The starting design was a 64-residue helical minibinder that laid its second helix across its target, an HTH hxlR-type domain-containing protein from Bacteroidota. Every structure and binding outcome here was predicted by computer, and none was measured in an experiment.

Target: MNKRLVVIFWLVKIYFMEKSIELEEPITARRCSESLSSVEDAIYVIGGKWKLKIIISLQENGSIRFNELQRIVVGISARVLSNELKDLELNGFVKRIVHSEQTPVVVEYISTNYSKTLKTVIMALSEWGRIHKNNIREDVFENK

Starting binder: MLTKKERILLAIARAIEAGEDDDDLEALFYALAPDDDDGELAKYPGREVIRALRRYLREEERQQ

Predicted structure:
């Protein structure tokens, strides 16, 4: 008796379940894990209240003195701005330029070419933020 | 030869003598603090560093 058809049919059933589970779960889980890890890397580098505001301000204004940048980024303390700029420089988005020959000494910052890689990210965040803000306002008005 | 900390403090002292206000002095302190190799200056509140330098400069003037 040829059990080959029965065995093949059982293997096809098990293979369909295992391949479907393996392909879906492992591949999907790996894709999700890689996507989550990449998002975490992005947040680590450009996340927080200030970093994107600073980058946008520098991209719009070119070379800016430290105290002028502090005034443009409303509400930031000088201590926080210094820490944020240090992080941004370490990650290649900003360059620090010290003019020691001046009195008082002038410290300026520029955005780098690498910061242009953030353009699509900034645009996506801006659009999503606009949509989200409108949804919250509509909910508040509807419930009042 | 001046250390990086001494260069930073000297730059602030010169800005004090040039008549910069405390907000601009604090901005200058934190703008220069990254030049400090071990990061020690950035641990101090910048306004306290400026106050100490103002006191030091006043006392130095009196002794001249």
């Amino acid at each position: 008796m040829n059990k080959r058809l029965v065995v093949i049919f059982w293997l096809v059933k098990i293979y369909f379940m295992e391949k479907s589970i393996e392909l879906e779960e492992p591949i999907t889980a790996r894709r999700c894990s890689e996507s989550l890890s990449s998002v975490e890397d992005a947040i680590y580098v450009i996340g927080g209240k200030w970093k994107l505001k600073i980058i946008i301000s520098l991209q719009e204004n070119g070379s800016i003195r430290f105290n002028e940048l502090q005034r443009i980024v409303v509400g930031i303390s000088a201590r926080v701005l210094s820490n944020e700029l240090k992080d941004l420089e370490l990650n290649g988005f900003v360059k620090r330029i010290v003019h020691s020959e001046q009195t008082p000494v002038v410290v300026e910052y520029i955005s780098t070419n690498y910061s242009k890689t953030l353009k699509t990210v900034i645009m996506a965040l801006s659009e999503w933020g606009r949509i989200h803000k409108n949804n919250i306002r509509e909910d508040v008005f509807e419930n009042k | 030869m001046l250390t990086k900390k001494e260069r930073i403090l000297l730059a602030i002292a010169r800005a004090i003598e040039a008549g910069e206000d405390d907000d601009d002095l604090e901005a200058l302190f934190y703008a220069l603090a990254p030049d400090d190799d071990d990061g020690e200056l950035a641990k101090y509140p910048g306004r306290e560093v400026i106050r100490a330098l103002r006191r030091y400069l006043r006392e130095e003037e009196r002794q001249q």

Along that helix, Ala27 rested on the target's Phe66 and Asn67, Tyr30 on Ala78 and Arg79, and Ala31 on Phe66 and Val107. The binder's Leu28 and Leu32 covered target Val105 and Val107, and its Asp35 formed a salt bridge with Arg96. From the binder's loops, Glu20 reached target Pro104, and Ala42 made a backbone hydrogen bond with Arg79. Each variant was built on the best design so far, which I'll call the template, and compared with it.

The first variant swapped Tyr30 to Phe and Leu41 to Tyr. Besides its packing, Tyr30 had a backbone hydrogen bond with target Ser82, while Leu41, in a loop, had no lasting contact. This variant was predicted to bind far worse. No reliable bound structure emerged, so neither swap could be singled out.

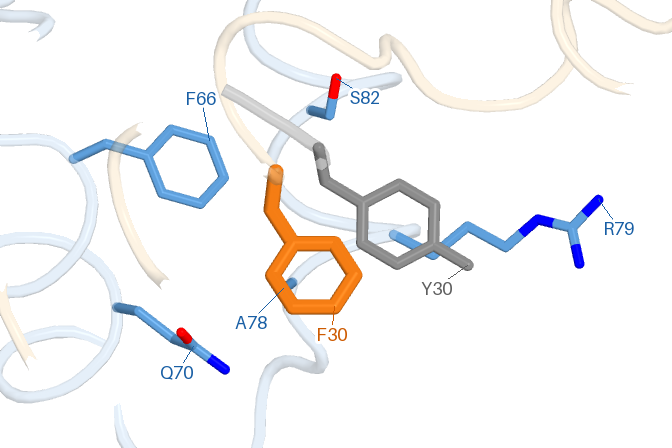
Tyr30 to Phe, overlaid on the earlier pose near target Ala78, Arg79 and Ser82, with the old side chain gray, the new one orange and target residues blue. The close-ups each come from a single predicted structure, whose polar contacts are dashed; the text follows the consensus of the predictions, so the two can differ.

Next came Leu25 to Ala in helix 2 and Tyr44 to Met in the following loop. Neither old residue steadily touched the target. By the model's reckoning, this was a stronger binder, and it became the template. Met44 lay against Phe9, Val12 and Lys13 near the target's N-terminus, and binder Leu2 and Glu6 picked up target Asn2 and Val6, although Ala27 let go of Asn67 and Ala42 of Arg79. A flexible methionine plausibly suited that largely greasy patch, but the two swaps were never separated.

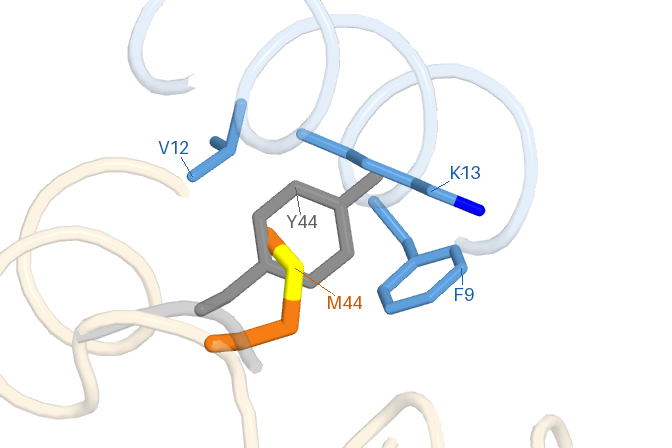
Tyr44 to Met beside target Phe9, Val12 and Lys13, with the old binder overlaid on the new pose.

Ala52 to Leu enlarged a helix 3 residue that grazed target Val12. In the prediction, it left the binder about as sticky as before, and the template stayed. Leu52 found no steady partner. Ala27 regained target Asn67, while contacts with target Asn2, Val6 and Phe9 dropped away, apparently at little net cost.

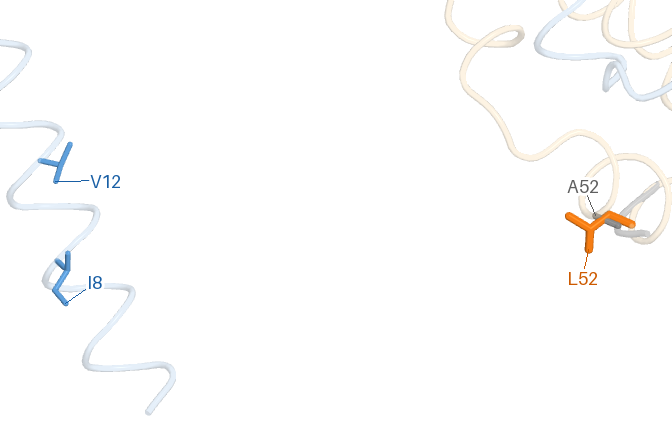
Ala52 to Leu near target Ile8 and Val12.

Another variant combined Glu6 to Tyr, Tyr30 to Asp, Lys43 to Arg and Glu60 to Met. On the target, Glu6 had touched Val6, Tyr30 had engaged Ala78, Arg79 and Ser82, and Lys43 had met Leu23 and Arg79. Glu60 had no regular partner. The modelled interaction was greatly weakened, with no dependable placement. Trading an aromatic ring for a short, charged aspartate may have removed important packing, though any of the four could have contributed.

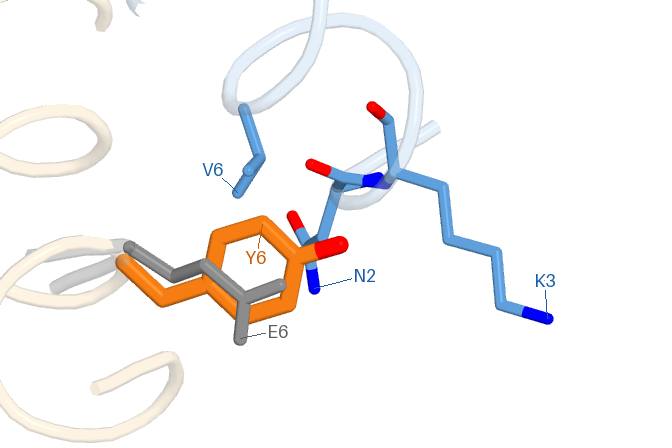
Glu6 to Tyr, overlaid on the earlier pose near target Asn2, Lys3 and Val6.

Glu40 to Lys and Leu41 to Lys changed loop neighbors, the first salt-bridged to target Lys13 and the second resting on Phe9. Predicted affinity fell sharply, and the binder's position became uncertain. Lys40 would have put like charges together, which was one possible cause.

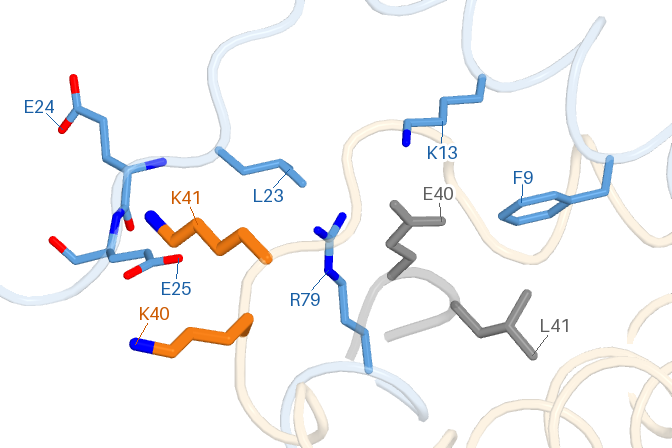
Glu40 to Lys and Leu41 to Lys, overlaid on the earlier pose near target Phe9 and Lys13.

Then came Arg14 to Leu, Leu28 to Phe, Leu32 to Met and Val49 to Leu. The original leucines covered target Val105 and Val107, Val49 brushed Val12, and Arg14 had no stable contact. The model's guess was that these swaps weakened binding greatly, and it offered no convincing complex. Perhaps the target's valines needed a particular shape as well as a hydrophobic partner, but four swaps left that open.

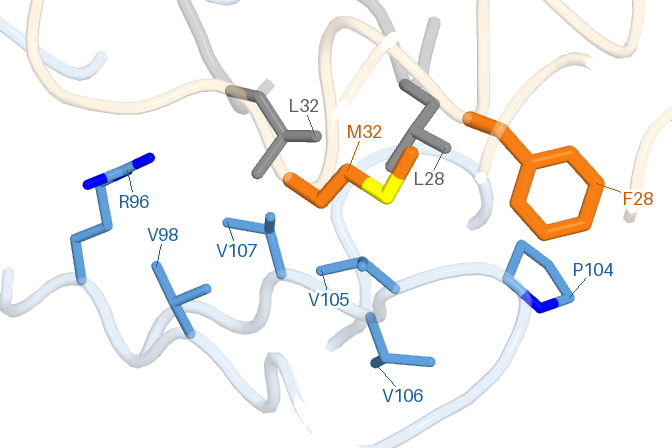
Leu28 to Phe and Leu32 to Met, overlaid on the earlier pose near target Val105 and Val107.

The next set was Leu2 to Met, Ala31 to Val, Val49 to Leu and Leu53 to Asn. Ala31 sat against target Phe66 and Val107, with a backbone hydrogen bond to Arg96. Leu2 touched target Asn2, while Val49 and Leu53 skimmed Val12 and Leu5. The variant was predicted to bind far worse and could not be placed reliably. A branched valine may have crowded the interface, or a polar Asn53 may have unsettled the binder's fold.

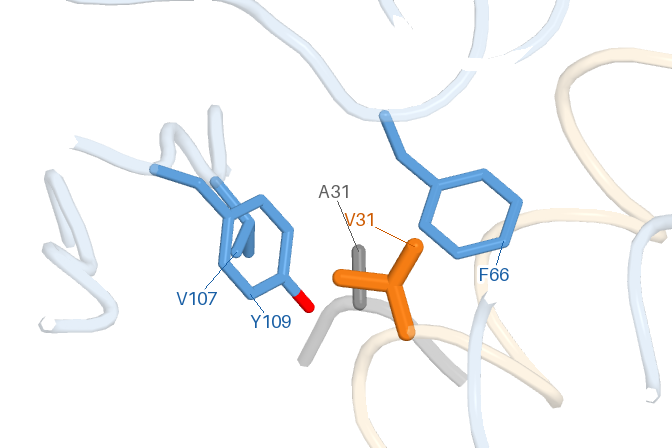
Ala31 to Val among target Phe66, Val107 and Tyr109.

Glu26 to Arg and Glu40 to Arg reversed two charges, one just reaching target Ala78 and the other paired with Lys13. By the model's reckoning, this was a far weaker binder, with no clear docking position. Both variants that made position 40 positive had now suffered, consistent with repulsion from Lys13, although neither tested it alone.

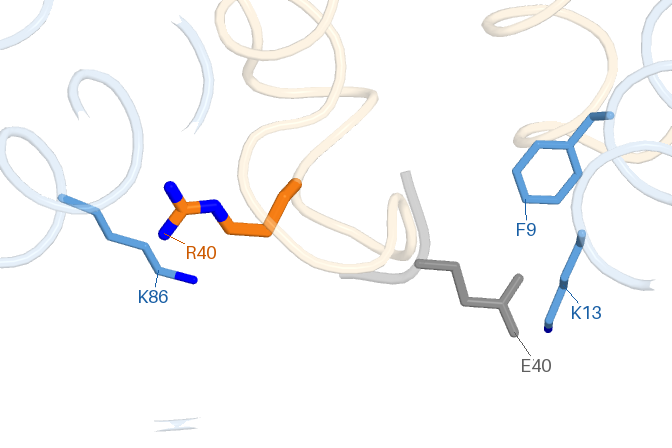
Glu40 to Arg, overlaid on the earlier pose near target Phe9, Lys13 and Lys86.

Ala27 to Leu came with Tyr56 to Lys. Ala27 lay on target Phe66, and Tyr56, in helix 3, on Arg4 and Ile8. The pair rendered the binder far less sticky in the prediction and left its placement unresolved. Leucine may have been too bulky beside Phe66, or the tyrosine's packing may have been missed.

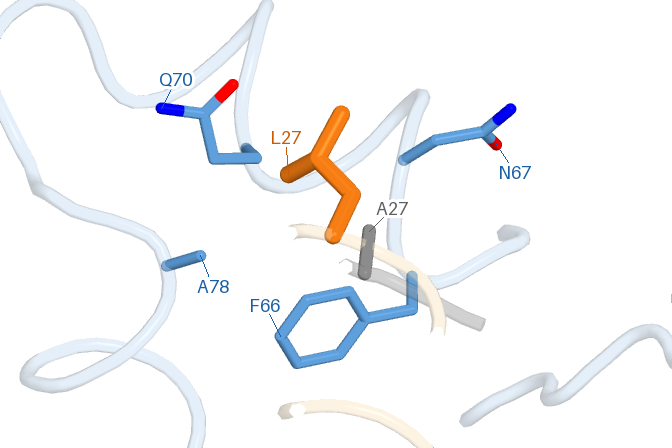
Ala27 to Leu beside target Phe66, Asn67, Gln70 and Ala78.

Pro45 to Val replaced a loop residue that leaned on target Phe16. The computed interaction was severely weakened, and no trustworthy complex remained. Proline restricts the backbone, so valine, though also hydrophobic, probably failed to hold the loop's shape.

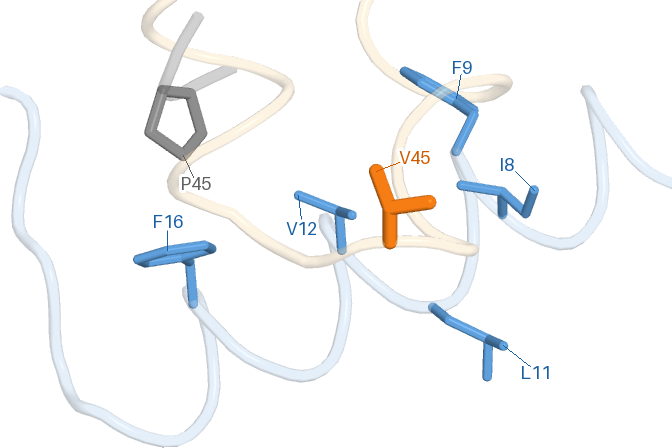
Pro45 to Val, overlaid on the earlier pose near target Val12 and Phe16.

Lys5 to His and Leu41 to Ile altered two residues that both touched target Phe9. Predicted affinity dropped steeply, with no settled pose to explain why. Isoleucine branches closer to the backbone than leucine and might have strained the loop, but the histidine could not be excluded.

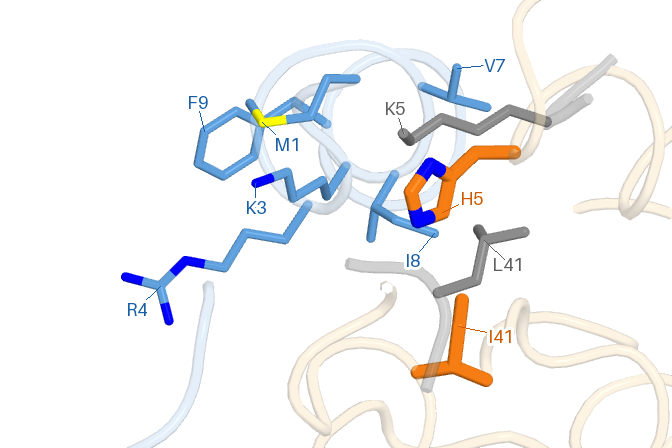
Lys5 to His and Leu41 to Ile near target Arg4, Ile8 and Phe9.

Ala11 to Ile enlarged a helix 1 residue at the edge of target Val105. The model's guess was that this weakened binding. Ile11 now pressed on Val105, but the binder's Leu28 lost its hold there, so the added bulk seemed to displace an existing contact.

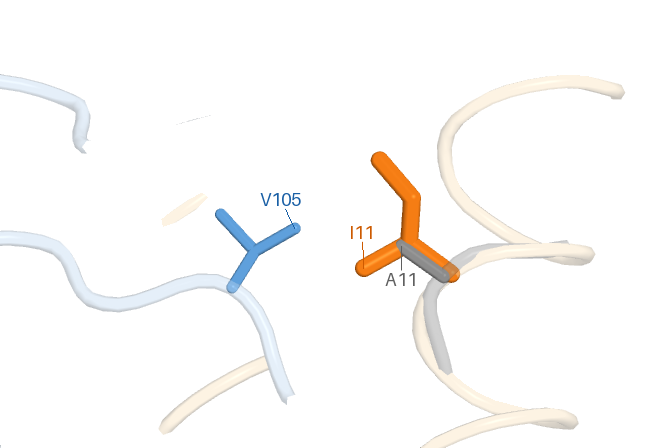
Ala11 to Ile beside target Val105.

Glu61 to Arg reversed a charge late in helix 3, where there was no sustained target contact. The variant was predicted to bind better and became the template. Arg61 found no partner either, and binder Leu2, Glu6 and Leu41 lost their contacts with the target's N-terminal stretch. The contacts did not explain the gain.

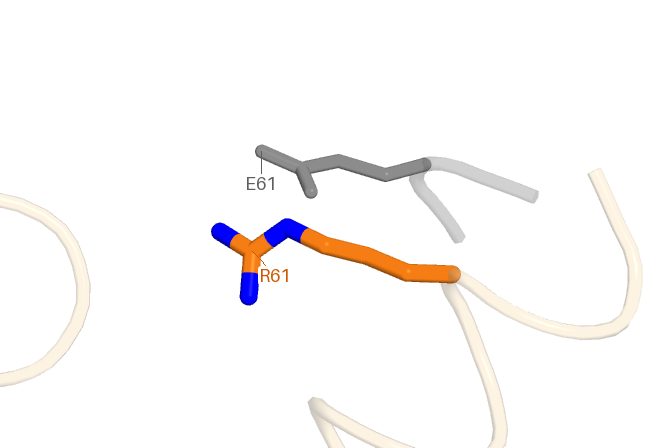
Glu61 to Arg, with no target residue close enough to draw.

Ala18 to Arg was paired with Lys43 to Gln. Ala18 had no steady partner, while Lys43 lay on target Leu23 and made a backbone hydrogen bond with Arg79. The model reckoned this a weaker binder. Gln43 kept the hydrogen bond but lost Leu23. Arg18 reached target Thr103, while binder Glu20 left Pro104 and binder Asp24 lost a hydrogen bond to Asn67. The long arginine may have nudged that end of the interface apart.

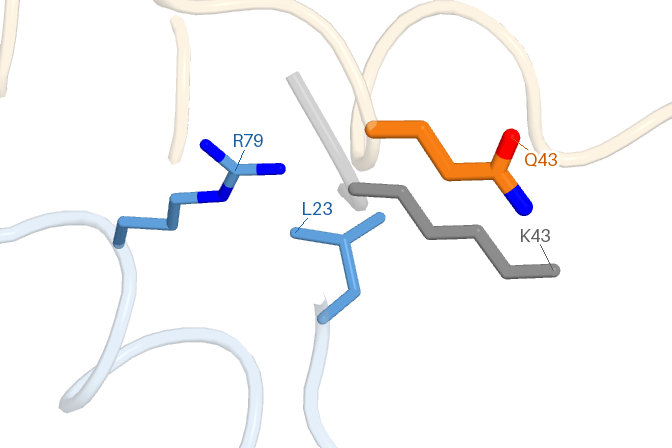
Lys43 to Gln near target Leu23 and Arg79.

Lys43 to Gln was then tried alone, starting from the same contacts with target Leu23 and Arg79. It left the modelled binder about as sticky as the template and was not kept. Again the backbone bond survived and the Leu23 contact went, which pointed to Arg18 as the likely liability in the previous pair.

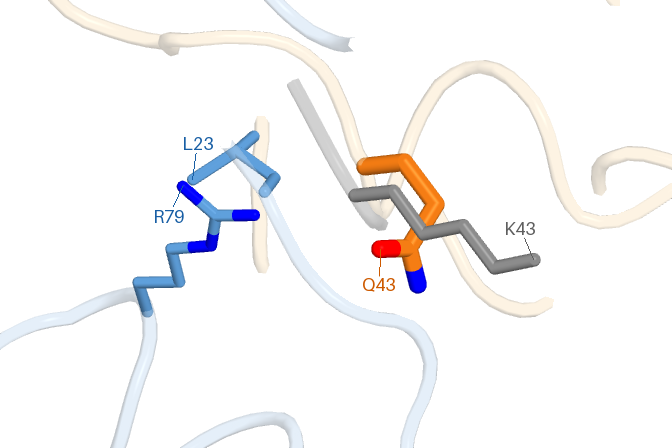
Lys43 to Gln, with target Leu23 and Arg79 alongside.

Arg7 to Gln and Leu9 to Lys changed two helix 1 residues without lasting target contacts. The predicted interaction was strengthened, and both swaps entered the template. Neither new residue engaged the target, but the binder shifted its position, so the benefit was presumably indirect.

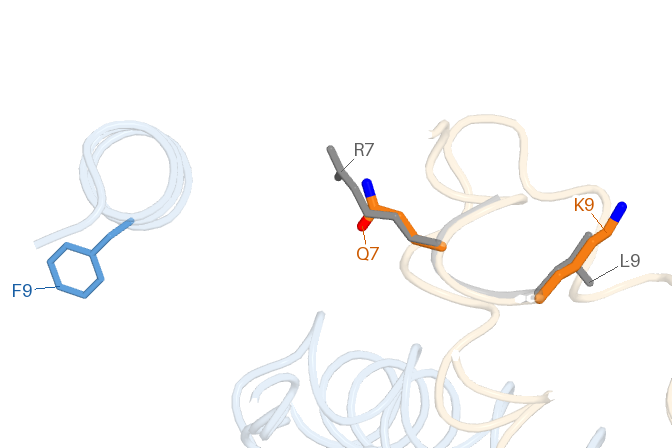
Arg7 to Gln and Leu9 to Lys, with target Phe9.

The next variant combined Tyr30 to Phe, Lys43 to Gln, Leu57 to Val and Glu60 to Arg. Tyr30 still engaged target Ala78, Arg79 and Ser82, Lys43 had its backbone bond with Arg79, and the other two had no firm contacts. Predicted affinity climbed, and all four were carried forward. Phe30 kept the tyrosine's contacts, suggesting that the hydroxyl was dispensable. Gln43 only grazed Arg79, and binder Met44 took up a backbone bond with it. No single swap could claim the gain.

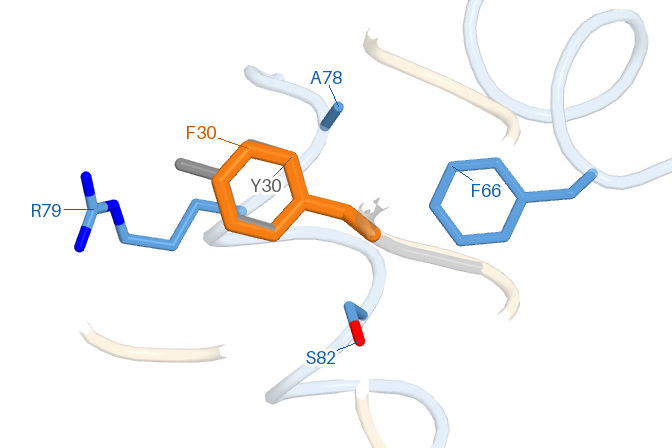
Tyr30 to Phe among target Phe66, Ala78, Arg79 and Ser82.

Ile12 to Val came with Ala27 to Ser. Ile12 had no persistent contact, while Ala27 sat on target Phe66 and Asn67. The model's guess was much weaker binding. Val12 remained unengaged, and Ser27 kept only Phe66. Binder Phe30 gained packing against Phe66 and Ser82, but Ala31's backbone bond moved from target Arg96 to Tyr109, and Asp35 lost its salt bridge. A polar serine, or looser internal packing around Val12, may have tipped the helix away from Arg96.

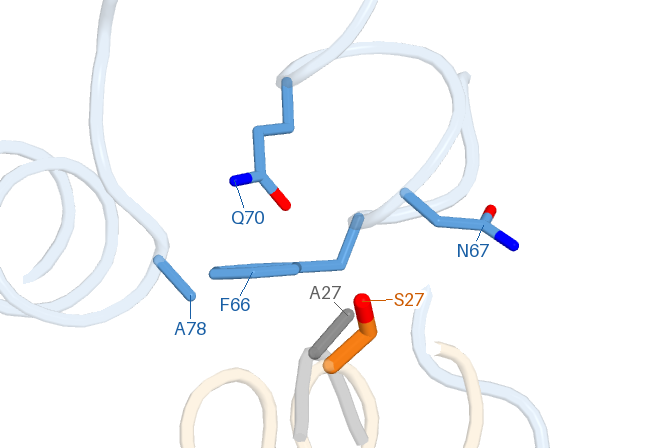
Ala27 to Ser beside target Phe66, Asn67, Gln70 and Ala78.

Leu41 to Tyr returned on its own, at a position that now had no stable target contact. The variant was predicted to bind far worse. Tyr41 made no steady contact either, so the cause may have lain in the loop's own structure. This also made Tyr41 the likelier culprit in the very first variant.

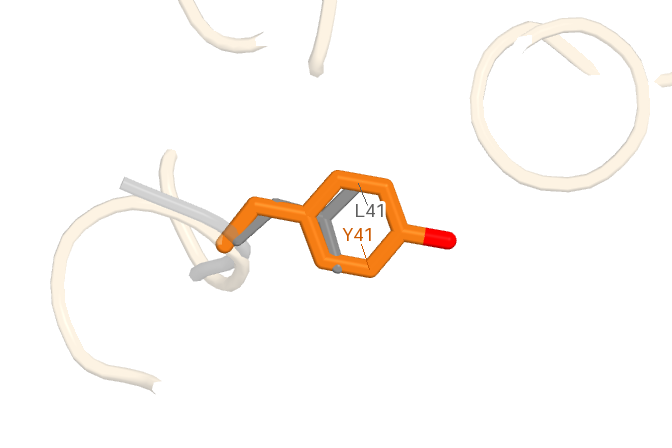
Leu41 to Tyr, with no target residue near enough to show.

The best design overall was therefore the template that had gained Phe30, Gln43, Val57 and Arg60, on top of Ala25, Met44, Arg61, Gln7 and Lys9. It was predicted to bind far better than the start, with a confidently modelled interface.

Final binder: MLTKKEQIKLAIARAIEAGEDDDDAEALFFALAPDDDDGELAQMPGREVIRALRRYVRERRRQQ

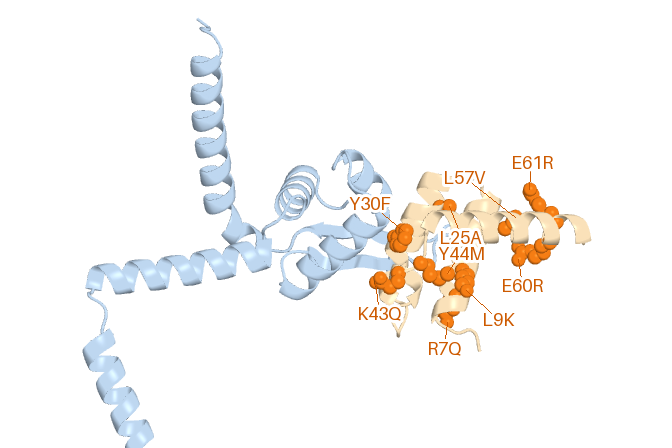
The whole final complex, with the target pale blue, the binder pale orange and side chains that differ from the start as orange spheres.

So what did this target want? The predictions favored a helix with small alanines at 27 and 31 against target Phe66, an aromatic ring at 30 over Ala78 and Arg79, and a leucine at 32 on Val105 and Val107. Acidic residues flanked that patch, with binder Asp24 meeting target Asn67 and Arg71, and Asp35 meeting Arg96. The binder's small Ala11 and Ala15 rested on target Val105 and Pro104, while its Ala42 and Met44 held Arg79 through backbone hydrogen bonds.

The predictions also favored keeping Leu41 and Pro45 in the binder's loop and avoiding bulk at 11 and probably 18. On the less certain evidence of combined swaps, they disfavored larger or polar residues at 27, branching at 31, aspartate at 30, reshaping the leucines at 28 and 32, and positive charge at 40. Most of the retained swaps lay away from direct contact, leaving the chemistry of the central patch nearly untouched.